Student: What chemical problem does this site pose for a binder?

Tutor: The target, a DUF423 domain-containing protein from Spirurina, presents greasy helices bordered by arginine and lysine. A binder has to cover a broad nonpolar surface while accommodating positive charge at its edges. All structures here are modeled, and every effect on binding is a prediction, not a measurement.

Student: The target sequence is: MQSSDFVRFITSESTVVRLAGLSGALAISLGAYGAHAIREAGTFDERRMRAFDTGNRYHLLHSVALLGAVNARYPWLTASLFLGGMLVFSGSCYHYSITGNECLRKYTPVGGLMYIIAWLTLLL

The starting 78-residue minibinder is: MEFLIAFLAFVKAQVVEILEERLENGDDDDEDDVEILRIMARMLTMPLKYLTNDDDDDEDYKFMRFLNYAFFDDDDDN

Computed backbone of the complex, before any changes:
Amino acid sequence: MQSSDFVRFITSESTVVRLAGLSGALAISLGAYGAHAIREAGTFDERRMRAFDTGNRYHLLHSVALLGAVNARYPWLTASLFLGGMLVFSGSCYHYSITGNECLRKYTPVGGLMYIIAWLTLLL
Amino acid sequence: MEFLIAFLAFVKAQVVEILEERLENGDDDDEDDVEILRIMARMLTMPLKYLTNDDDDDEDYKFMRFLNYAFFDDDDDN
Repeated sequence: MQSSDFVRFITSESTVVRLAGLSGALAISLGAYGAHAIREAGTFDERRMRAFDTGNRYHLLHSVALLGAVNARYPWLTASLFLGGMLVFSGSCYHYSITGNECLRKYTPVGGLMYIIAWLTLLL
Repeated sequence: MEFLIAFLAFVKAQVVEILEERLENGDDDDEDDVEILRIMARMLTMPLKYLTNDDDDDEDYKFMRFLNYAFFDDDDDN
């Protein structure tokens, strides 16, 4: 209701589930249309297609993992790491695959490490 | 870039705070959790060094290069 409730609302169980649902739907949609759009643009660069597939695969997998964050001992920590990992890992993969510009690829392993740490938070 | 560094530093601070709380409460169940928290804190140090200093620790740099290779299976031909 007040400003302090705004932070709780953003990190609440229902909000995390809604973000996971949105992210999962986007991942499936991007997979279906992205691969088709890249192919029709004549961008048959094998590296770019691999980057798109990898980014999309991890994006969808970790959208499902985000649902599990609601049951974590520290839900905000787990959820923020999964979300951050999707932004950094899949975002850099999509950026490279779509533009061919490699300037963001160096951040991909940071996103991957964020994923690994997020999975580790589930052991607590 | 500065947002990512700030976010990772904030996450590391939270992990360390949780670790310190577990150390003060200490029981058998928490010893496994303490070790996991130590590993998480160390793993958060690696990307922070990587993003702020390219020629520092050989092991941290090698690990980040390994992750990049594992995810993309390429040589960094940039």

How do they fit together?

Tutor: The binder's first helix lies along target Y74, L81 and M114, its second follows the stretch from V110 to L124, and its third reaches Y58, F89 and P109. An acidic tail follows. Each candidate mutates the current lead, initially this design, and is compared with it.

Student: The first candidate combines F10Q and I39Y. Binder F10 rests on target W76, while I39 only grazes target L120. What happens?

Tutor: Computed binding stays about level, so neither is kept. Y39 settles against L120, but Q10 finds no steady partner and binder M40 loses target T121. The gains and losses may cancel, or all be minor.

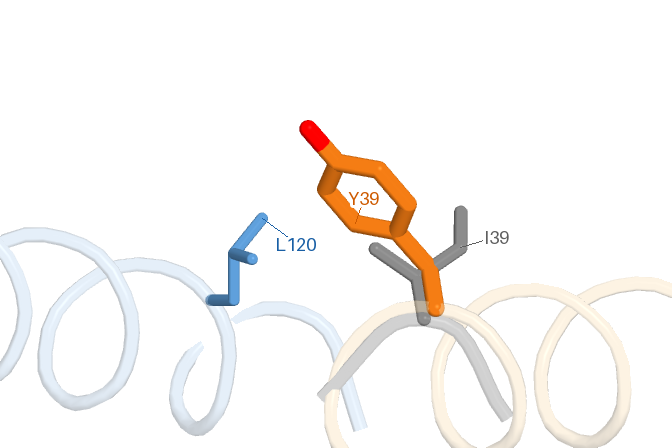
I39Y beside target L120, with the old side chain in gray, the new one in orange and target residues in blue. These views use one predicted model apiece and draw its polar contacts as dashes; the text follows the consensus of the predictions, so the two can differ.

Student: What about P47L? That proline, in the binder's second helix, touches target V110 and L113.

Tutor: Computed binding goes up, and this becomes the current lead. Leucine has the same partners, though M40 again loses T121, so the contacts alone don't explain the gain. Leucine may fill this nonpolar spot better, and it restores a backbone hydrogen bond donor that could steady the helix.

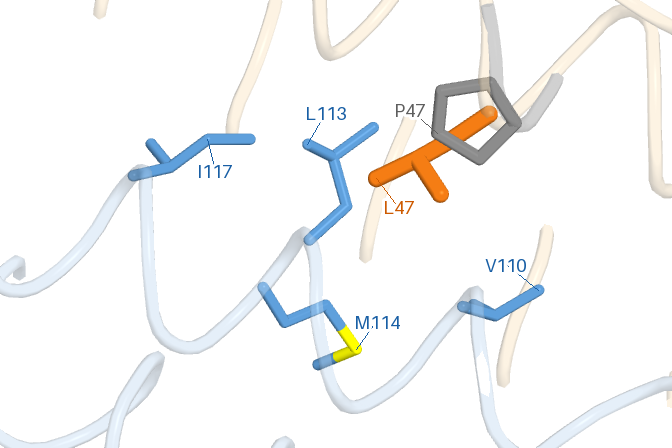
P47L with target V110, L113, M114 and I117.

Student: Next come D74E and D77H in the tail. Binder D74 brushes target R50, and D77 has no steady contact.

Tutor: The model finds this candidate about as likely to bind, and the lead stands. Neither new residue holds on to the target, although M40 regains T121. The tail may be too mobile here for these changes to matter.

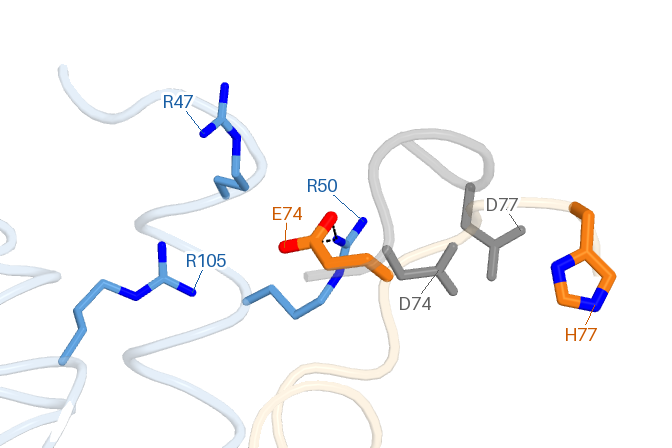
D74E and D77H with target R47, R50 and R105.

Student: And N68F, where the third helix meets target P109?

Tutor: There is no real change in computed binding, so it is set aside. The ring keeps P109 and also lies against target R105. An aromatic face can suit arginine, but that extra contact seems insufficient here.

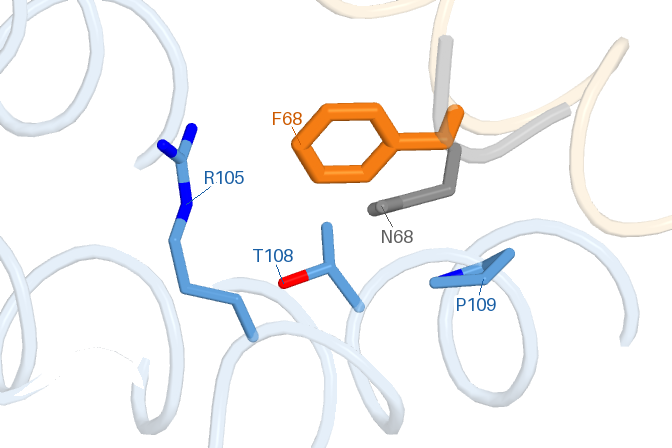
N68F with target R105, T108 and P109.

Student: How does D74E do alone, starting from that light touch on R50?

Tutor: Computed binding holds steady, and the lead keeps aspartate. E74 forms a salt bridge with target R105. Elsewhere, binder V11 gains target L77 while binder F10 and Q14 lose W76. An exposed salt bridge competes with water, which may limit its value.

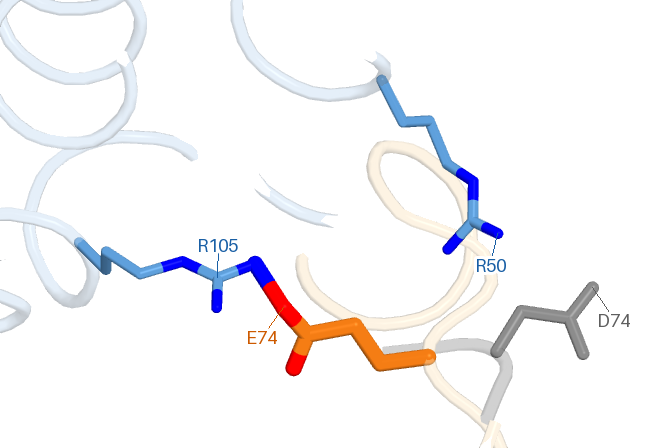
D74E with target R50 and R105.

Student: What does F10M do to the ring's contact with target W76?

Tutor: Computed binding hardly moves, and the mutation isn't kept. Methionine makes no steady contact, and Q14 also leaves W76. Together with the F10Q candidate, this suggests that W76 contributes little.

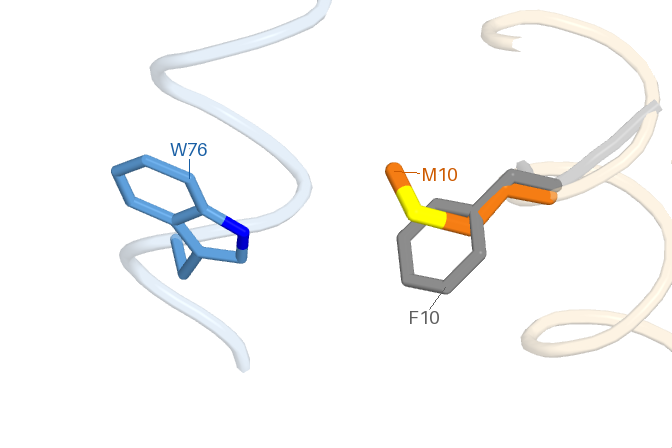
F10M with target W76.

Student: Then there is M1S, at the binder's tip, where methionine leans on target Y107.

Tutor: By the model, this candidate is more likely to bind, and it takes over as the current lead. Serine only skims Y107, and F10 loses W76, so added contact isn't the explanation. A small polar residue may suit the exposed start of a helix.

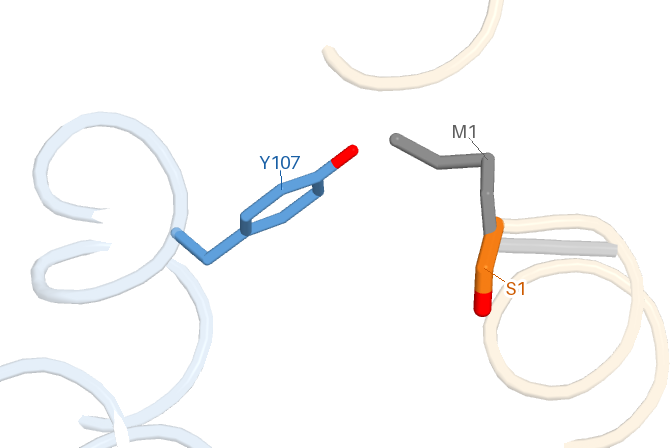
M1S with target Y107.

Student: Suppose N68F is paired with D76L. Binder N68 touches target P109, and D76 lies against target R47 in a salt bridge.

Tutor: Computed binding rises, and both join the lead. F68 now meets target R105 and T108, while L76 trades R47 for R105 and K106. Arginine and lysine have long hydrocarbon stems, which these nonpolar residues could cover together. N68F was neutral on an earlier lead, but D76L is never tested alone, so the gain belongs to the pair.

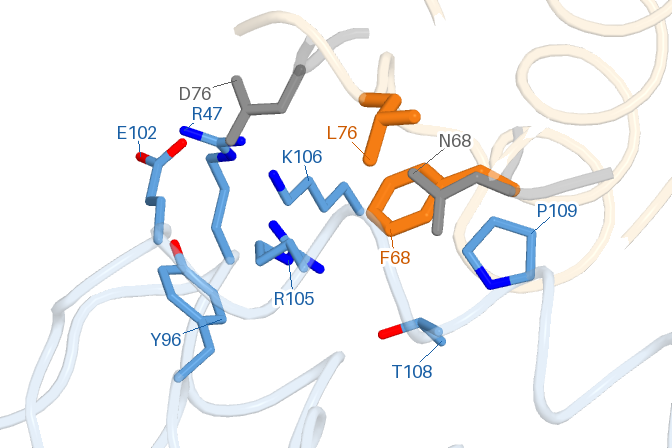
N68F and D76L with target R47, Y96, E102, R105, K106, T108 and P109.

Student: Binder R22, in the first helix, hydrogen-bonds to target Y74 but sits near the like charge of target R73. How does R22K fare?

Tutor: It is no more or less likely to bind, by the model, so arginine stays. Lysine loses the hydrogen bond and remains near R73, while F68 picks up P109. That hydrogen bond appears dispensable.

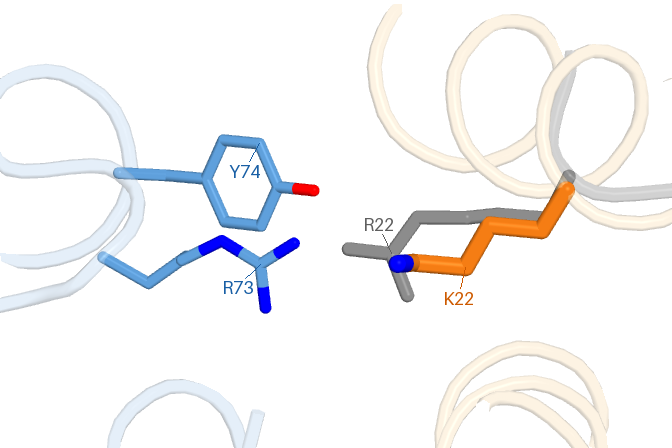
R22K with target R73 and Y74.

Student: Now take L8K with F72M. Binder L8 sits on target M114. F72 nestles against target A51, T54, C93 and T108, with a backbone hydrogen bond to R50.

Tutor: Computed binding goes down sharply, and both are discarded. The model cannot place the binder with confidence, so no new contacts can be read. Lysine may bring charge into a greasy patch, and methionine may fill the ring's space poorly. Either or both could be responsible.

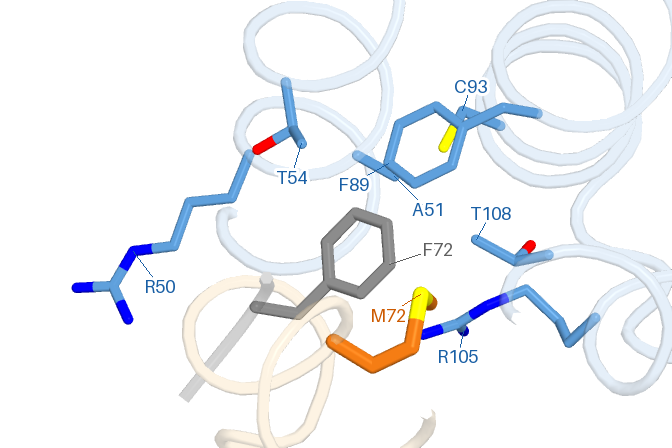
F72M with target R50, A51, T54, F89, C93, R105 and T108.

Student: What about R22L, replacing the charged residue beside target R73 and Y74 with a neutral one?

Tutor: Computed binding is essentially unchanged, as is the lead. Leucine just brushes R73, with neither the repulsion nor the hydrogen bond. Since lysine and leucine are both neutral in outcome, this edge position seems tolerant.

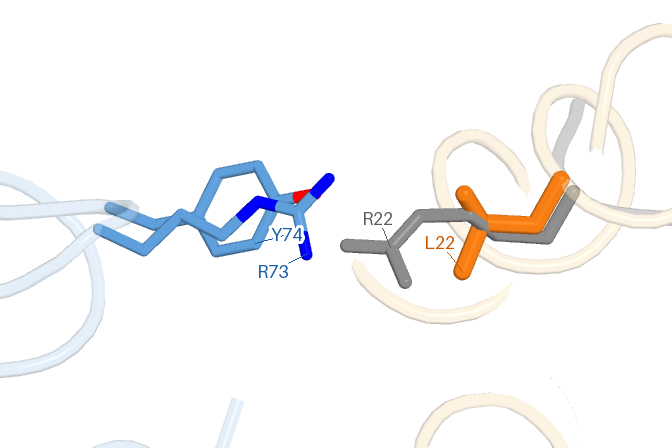
R22L with target R73 and Y74.

Student: L67I alters a third-helix leucine that spans target P109 and L113. Does the branching matter?

Tutor: The candidate is about equally likely to bind in the model, and leucine remains. Isoleucine keeps P109 and lets go of L113, which binder M64 now reaches. That neighbor may compensate.

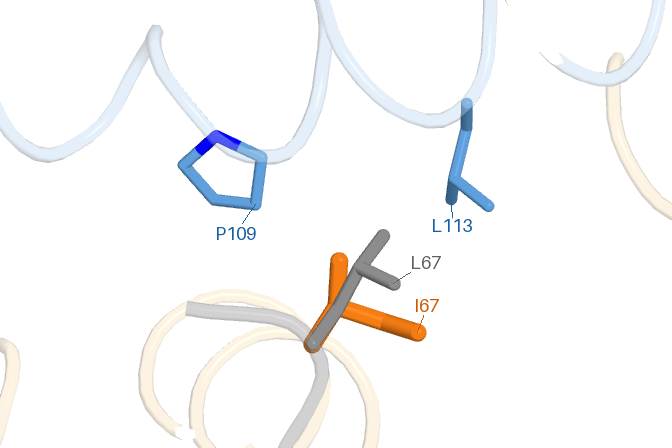
L67I with target P109 and L113.

Student: And R22F with F72V? R22 is still beside target R73 and Y74, and F72 still occupies the A51, T54, C93 and T108 pocket.

Tutor: This one is less likely to bind, by the model, and is dropped. F22 rests on R73. V72 keeps T108 and contacts R105, its backbone hydrogen bond moving there from R50, but it misses A51, T54 and C93. F68 shifts, and binder D74 loses its salt bridges to R47 and R105. Given the tolerance at position 22, I suspect the shortened side chain at 72, though neither mutation is isolated.

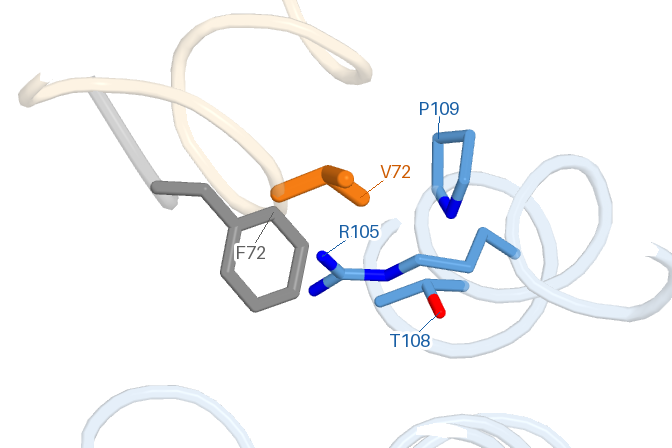
F72V with target R105, T108 and P109, with the old binder laid onto the new pose.

Student: Next, K49D accompanies D74E. Binder K49, in the second helix, has no steady target contact, and D74 in the current lead pairs with target R47 and R105.

Tutor: Up goes computed binding, making this the current lead. E74 lies along R47, keeps both salt bridges and adds R50, while F68 gains P109. D49 has no steady partner. Glutamate's reach may suit the arginine cluster now that F68 and L76 are nearby, and K49D may help through overall charge. D74E alone was neutral earlier, so it can't take sole credit.

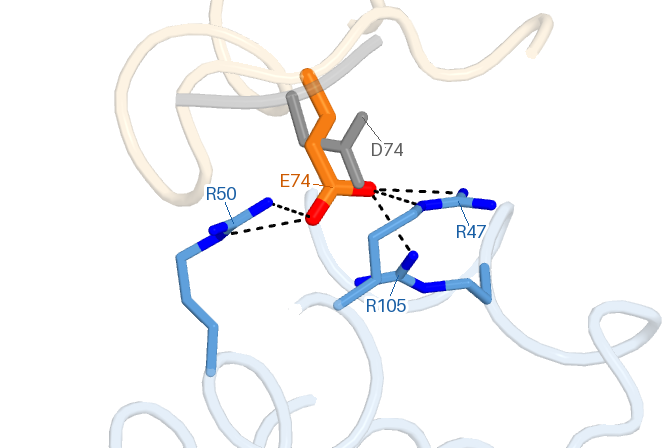
D74E with target R47, R50 and R105.

Student: What happens with R22K and F71Q? R22 has its usual neighbors, target R73 and Y74, and binder F71 fits against target Y58, F89 and G112.

Tutor: Computed binding falls, so the lead is retained. K22 stays near R73 without the hydrogen bond. Q71 loses F89 and scarcely reaches Y58 and G112. Binder F72 also loses its hydrogen bond to R50, and new contacts elsewhere, including a salt bridge from binder D33 to R73, don't make up the difference. R22K was neutral earlier, so the likelier cause is a polar amide replacing a ring among aromatic neighbors.

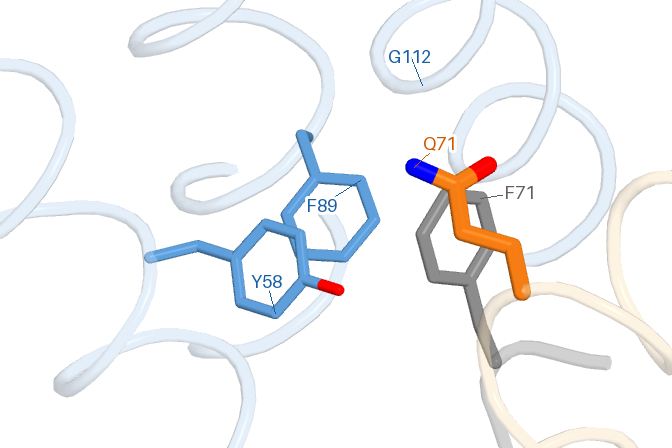
F71Q with target Y58, F89 and G112.

Student: How about V11I with R22K? Binder V11 touches target L81, and R22 hydrogen-bonds to Y74.

Tutor: Computed binding stays much the same, and neither is adopted. Isoleucine adds target L77, K22 again loses the hydrogen bond, and M40 slips off target L124. The extra bulk seems tolerated without clear benefit.

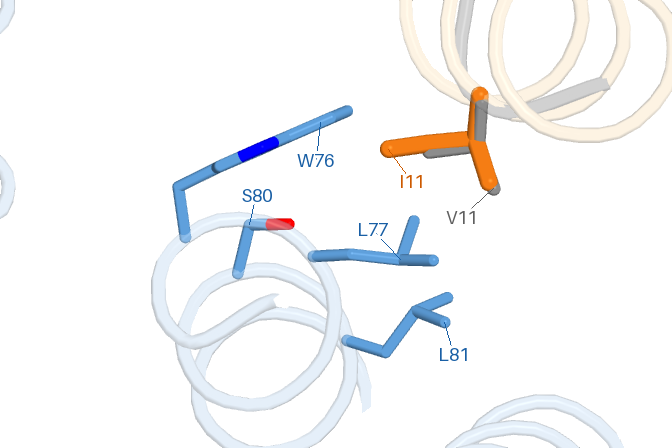
V11I with target W76, L77, S80 and L81.

Student: Which design comes out best overall?

Tutor: The one carrying M1S, P47L, K49D, N68F, D74E and D76L. By the model, it is far more likely to bind than the start, and its interface is confidently predicted.

Its sequence is: SEFLIAFLAFVKAQVVEILEERLENGDDDDEDDVEILRIMARMLTMLLDYLTNDDDDDEDYKFMRFLFYAFFDEDLDN

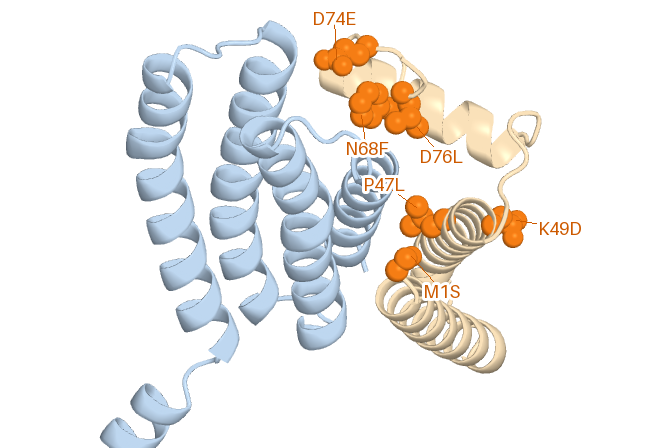
The whole final complex, with the target in pale blue, the binder in pale orange and side chains that differ from the start as orange spheres.

Student: So what does this target want from a binder?

Tutor: The predictions favor a continuous nonpolar face. Binder L4, F7 and L8 gather around target M114, while M40, M43, L44 and L47 cover the helix from V110 to L124. Of these, the direct evidence is for leucine over proline at 47. Binder F71 and F72 appear to anchor the third helix at target Y58 and F89 and at A51, T54 and C93, though they were only changed in pairs.

At the basic edge, the model favors a combination: F68 and L76 against target R105 and its neighbors, with E74 among the arginines, adopted alongside D49. It also prefers serine to methionine at the binder's tip, while positions 10 and 22 look permissive. The predictions argue against giving up the rings at 71 and 72 and, less certainly, against putting charge at 8. They also caution against assuming that an added contact will raise computed binding.